Scientist: The target is a DUF86 domain-containing protein from Sulfobacillus: MPKRDNVRTLTHIEEAVQRIKRWTERISHEEFLDDEIRQSAVIRQLEIIGEATGRLTVEFLRAYPNLPWNVMKSMRNLLIHGYDEVDIDMVWTTATTDIPQIHPPLQKLISEVRDG

The starting nanobody is: EVQLVESGGGLVQPGGSLRLSCAASGFRFKKYAMSWVRQAPGKGLEWIGRIISGGKPNYNPSLKSLVTISRDNSKNTLYLQMNSLRAEDTATYYCARAEGGSIFGPIDSLESLKYWGQGTTVTVSS

Predicted structure:
Amino acid sequence: MPKRDNVRTLTHIEEAVQRIKRWTERISHEEFLDDEIRQSAVIRQLEIIGEATGRLTVEFLRAYPNLPWNVMKSMRNLLIHGYDEVDIDMVWTTATTDIPQIHPPLQKLISEVRDG
Amino acid sequence: EVQLVESGGGLVQPGGSLRLSCAASGFRFKKYAMSWVRQAPGKGLEWIGRIISGGKPNYNPSLKSLVTISRDNSKNTLYLQMNSLRAEDTATYYCARAEGGSIFGPIDSLESLKYWGQGTTVTVSS
Repeated sequence: MPKRDNVRTLTHIEEAVQRIKRWTERISHEEFLDDEIRQSAVIRQLEIIGEATGRLTVEFLRAYPNLPWNVMKSMRNLLIHGYDEVDIDMVWTTATTDIPQIHPPLQKLISEVRDG
Repeated sequence: EVQLVESGGGLVQPGGSLRLSCAASGFRFKKYAMSWVRQAPGKGLEWIGRIISGGKPNYNPSLKSLVTISRDNSKNTLYLQMNSLRAEDTATYYCARAEGGSIFGPIDSLESLKYWGQGTTVTVSS
């Protein structure tokens, strides 16, 4: 797989990560529970992360084991299991705790792939 | 203040059934996932299951055939139905409010359970 395609995919993931962080900063858990538009926007970005992670090859993922790729792929499955019923508490924790934890190693990986 | 009060425990014969209740107050119950946990005498905590606000439950696979979790959002009440009880089901049963489990951790994580009730004791004995 071309190096440029991997960088493009990783950048797409980072953009979704950045949106989630921006959209959940400076609000409370209680405010998020009432904000159905923001909930939907964050859920969509989580789905995008999972879809984009699925476009990375097994060879690439094996070469960079420091990110939780299997969990990142699972974000779609957690949100799409055929129900309109989403666990909004889990979405909140994912957005405000888990997503910020993957951002620094993702930024480092993007830099490493660009440099070579 | 968040309050969770379990009730319905007691003595039951092997093979019997029991329904536990958890009355919730001090928070918007319908907006939160809720969990049941038990602790047998001298043992660690064992996660039983979780139910999200819309009523979909998830169960500990080893207990799935024995239990049913439900909720009534209009009454702020969480329920645990237990059937075909055995001596090994003797335990203190707790309800707890989930604060959202990490996607990087197991769905059965006890770390996400910030608010707990006092517990109700179930004894399964002849």

Where do they meet?

Colleague: On a mostly helical surface. Numbering sequentially along each chain, CDR1 faces the target's H29, E30, L33 and D34, and CDR2 its acidic loop residues E85 and D87. CDR3 covers a hydrophobic patch around target V71, M75 and L78, bordered by T93, T94 and D98. All structures and changes in binding here are computed, not measured.

Scientist: What does Y32A do in CDR1?

Colleague: It is predicted to be strongly deleterious. Y32 rests against target H29 and L33 and hydrogen-bonds to E30. Alanine has neither ring nor hydroxyl, which probably explains why the mutant cannot be placed reliably.

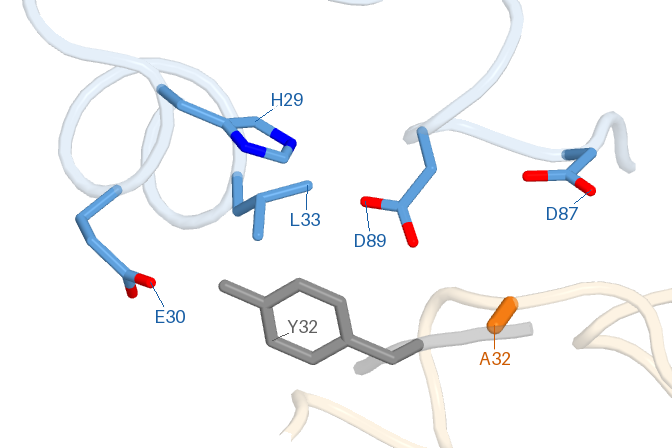
Y32A beside target H29, E30 and L33, with the old side chain gray, the new one orange and target residues blue. Only one of the repeated predictions is pictured each time, with dashes for its possible hydrogen bonds; the text counts only contacts that most of the models share.

Scientist: And next door, A33K?

Colleague: That is predicted to be neutral. A backbone hydrogen bond to target D89 gives way to a salt bridge with D87, while binder R50 loses its own bridge to D87. CDR2 gains contacts with target H81 and E85, but the exchanges seem to cancel. The starting design remains the current lead.

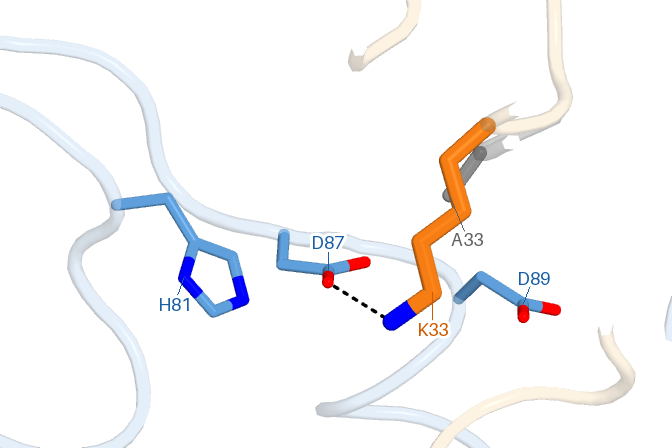
A33K with target H81, D87 and D89.

Scientist: How about G100S with F104I, in CDR3?

Colleague: The mutant is predicted to bind far more weakly, with no dependable pose. The G100 backbone hydrogen-bonds to target T93, and F104 lies against target P68, V71, D98 and I102. Serine might constrain the loop, or isoleucine might fill the ring's space poorly, but the two effects cannot be separated.

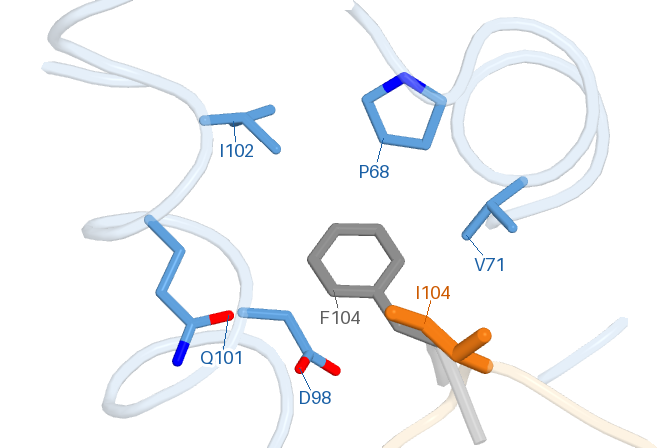
F104I with target P68, V71, D98 and I102.

Scientist: What happens with K31R in CDR1?

Colleague: It is computed to be unfavorable, and the binding arrangement becomes uncertain. K31 only grazes target L33, D34 and D89, and arginine keeps the charge, so the contacts don't explain this.

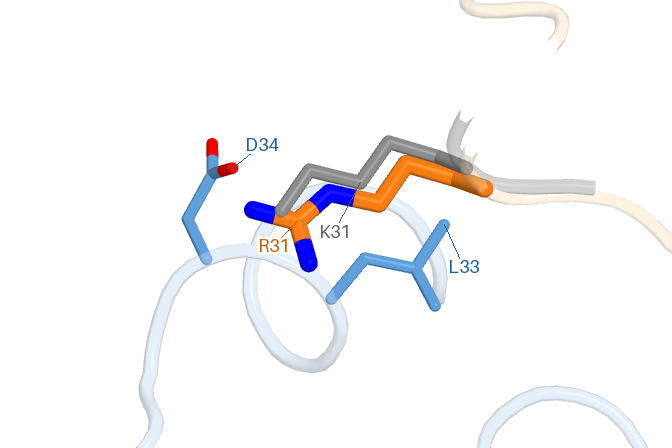
K31R near target L33 and D34.

Scientist: And A98K, at the base of CDR3?

Colleague: Predicted binding is essentially unchanged, so alanine stays. It scarcely reaches target D89, whereas lysine leans on target M90. Binder Y32 gains contact with D89, but binder A33 loses its hydrogen bond there, perhaps an even trade.

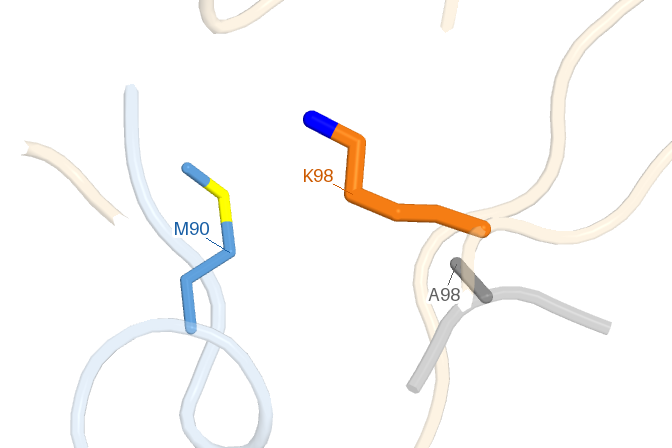
A98K beside target M90.

Scientist: What about F104H?

Colleague: This replacement is computed to be highly unfavorable, leaving no trustworthy pose. Histidine keeps a ring, but a smaller, more polar one, probably ill suited to the target's nonpolar P68, V71 and I102.

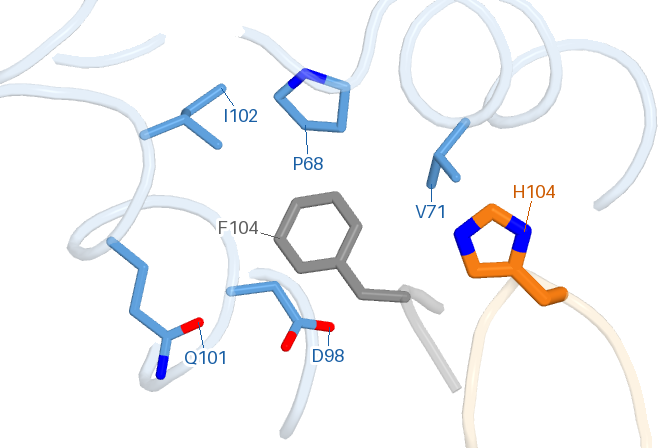
F104H laid onto the earlier design's pose, near target P68, V71 and I102.

Scientist: Suppose R28Y in CDR1 is combined with S102N in CDR3?

Colleague: Together they are predicted to be severely deleterious, and the nanobody has no clear placement. R28 forms salt bridges with target E30 and D34, while S102 hydrogen-bonds to target D98. Tyrosine removes the charge and asparagine alters the hydrogen-bonding reach, so either or both could be responsible.

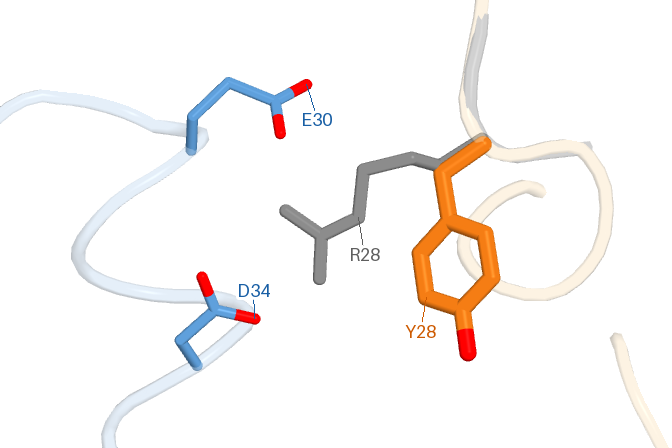
R28Y laid onto the earlier design's pose, with target E30 and D34.

Scientist: What does I103F do in CDR3?

Colleague: That mutant is predicted to bind more tightly and becomes the current lead. Isoleucine touches target V71, M75, L78, T94 and D98. Phenylalanine keeps L78 and T94 and reaches L79, M90 and V91, its backbone hydrogen bond moving from D98 to T94. Binder S102 now nestles against target T93 and T94, and binder F104 meets target I99, though binder A33 loses its bond to D89. The larger ring seems to fill this hydrophobic patch better.

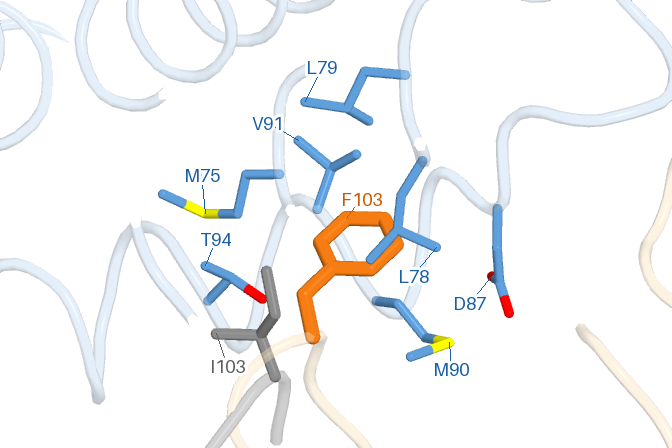
I103F among target L78, L79, M90, V91 and T94.

Scientist: With F103 in place, what about S102L?

Colleague: It is computed to be very unfavorable, with no convincing pose. Leucine cannot make serine's side-chain hydrogen bond to target D98, and its bulk may crowd T93 and T94.

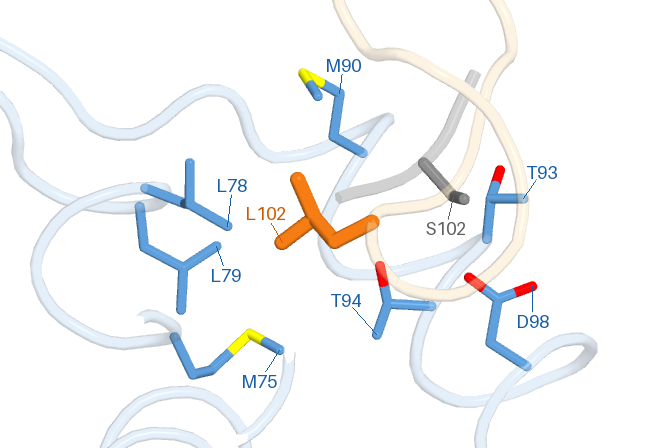
S102L with target T93, T94 and D98.

Scientist: And K56T in CDR2 together with G101V in CDR3?

Colleague: This mutant is predicted to bind far more tightly, so both replacements join F103 in the current lead. Threonine exchanges lysine's salt bridge with target E85 for backbone and side-chain hydrogen bonds, still resting against that residue. Where glycine's backbone bonds to target T93, valine instead presses on target M90, as binder I107 now does too. Closer hydrogen bonding and better burial of the methionine are both plausible reasons, and neither replacement can be credited alone.

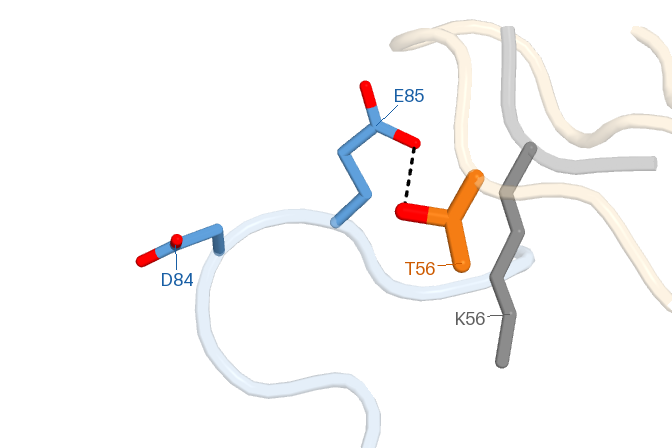
K56T beside target D84 and E85.

Scientist: How does F104H fare on this background?

Colleague: Again it is predicted to be strongly deleterious. Here phenylalanine contacts target P68, V71, M72, M75, T94 and D98, whereas histidine holds no consistent contact, as might be expected of a polar ring on a largely greasy surface. Binder F103 picks up target V71 and D98, but binder K31 loses target L33, and S102 loses T93.

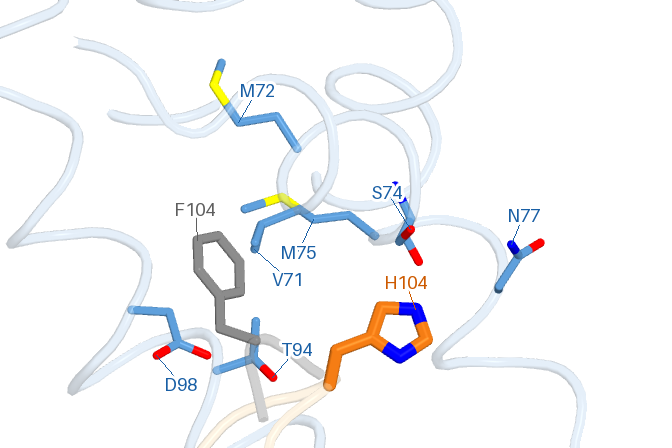
F104H with target V71, M72, M75, T94 and D98.

Scientist: What about I52S in CDR2 plus F103R?

Colleague: Much weaker binding is predicted, and the pose is unresolved. I52 lies against target E85 and D87, and serine offers less surface. Arginine brings a charge to where F103 meets target M75, L78, L79, M90 and V91. Both could hurt, in unknown proportions.

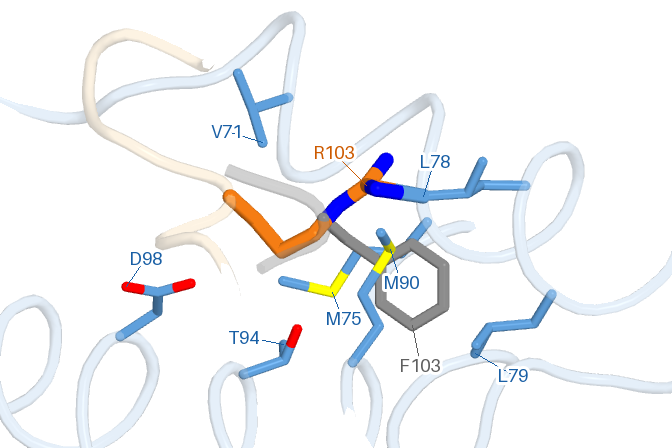
F103R among target M75, L78, L79 and M90.

Scientist: And I107T, further along CDR3?

Colleague: The replacement is computed to be unfavorable. Both side chains touch target M90, so the contacts alone don't explain it. The smaller, more polar threonine may cover the methionine less well.

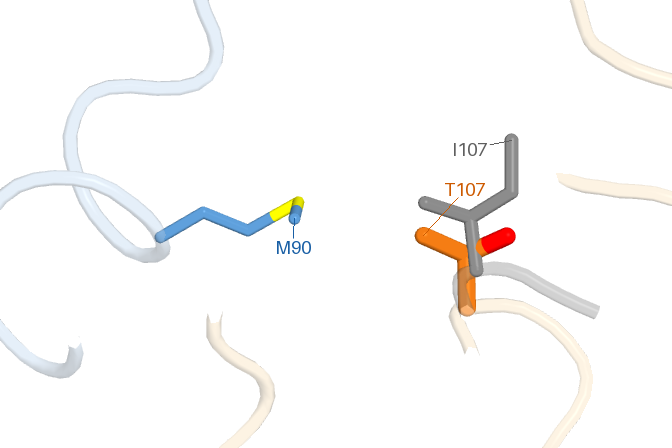
I107T beside target M90.

Scientist: What does S102V do?

Colleague: It is predicted to be highly deleterious, with no reliable placement. Valine is smaller than leucine, but it too lacks a hydroxyl for target D98, and its branch may fit poorly against T93 and T94.

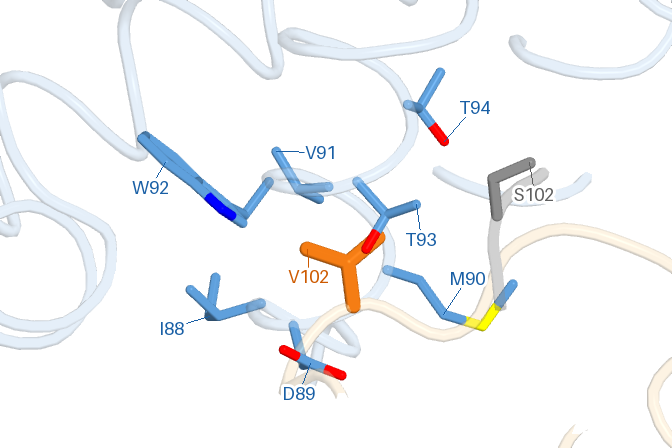
S102V laid onto the earlier design's pose, near target M90, T93 and T94.

Scientist: How about F104Y?

Colleague: The mutant is predicted to bind much more weakly. Tyrosine keeps target P68 and D98 and adds I102, but gives up V71, M72, M75 and T94. Binder F103 gains target V71 and D98, while binder K31 and S102 lose target L33 and T93, respectively. The added hydroxyl may keep the ring from settling into the hydrophobic patch.

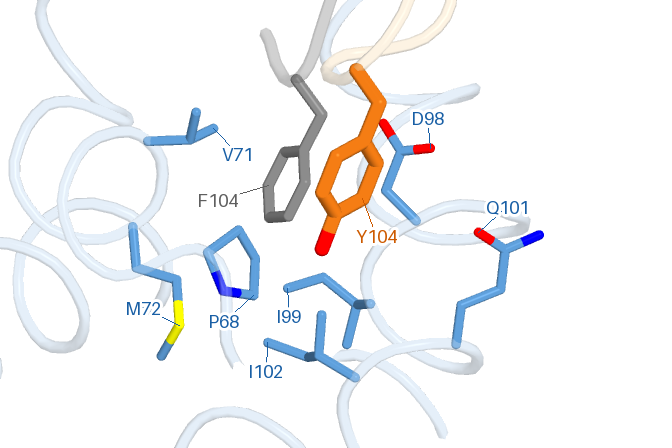
F104Y with target P68, V71, M72, D98 and I102.

Scientist: Which design comes out best overall?

Colleague: The one carrying K56T, G101V and I103F, which has a confidently modelled interface and is predicted to bind far more tightly than the start: EVQLVESGGGLVQPGGSLRLSCAASGFRFKKYAMSWVRQAPGKGLEWIGRIISGGTPNYNPSLKSLVTISRDNSKNTLYLQMNSLRAEDTATYYCARAEGVSFFGPIDSLESLKYWGQGTTVTVSS

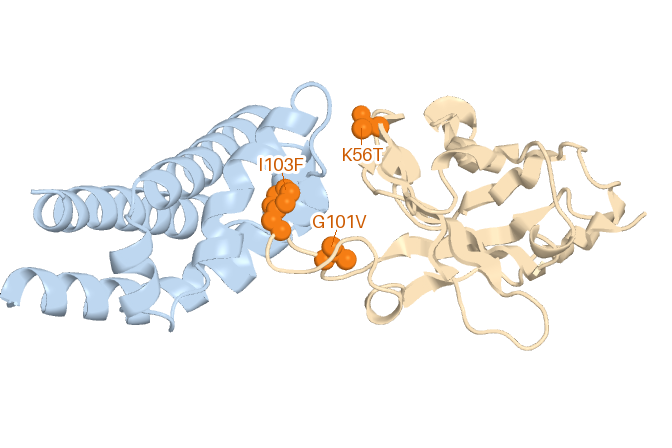
The whole final complex, with the target pale blue, the binder pale orange and side chains that differ from the start as orange spheres.

Scientist: So what does this target want from a binder?

Colleague: The predictions favor a hydrophobic CDR3, with phenylalanine at 103 against target L78, L79 and V91, and another at 104 against target P68, V71, M72 and M75. Nonpolar side chains at 101 and 107 cover target M90, and a small serine at 102 hydrogen-bonds to target D98.

Around that core, the favored design meets the target's acids with charges and hydrogen bonds: binder R28 with E30 and D34, K31 with D34, R50 with D87, and T56 with E85. It also keeps Y32 against target H29 and L33. The support for T56 and V101 applies only to the pair.

The predictions argue against polar rings at 104, branched hydrophobic side chains at 102, alanine at 32, threonine at 107 and arginine at 31.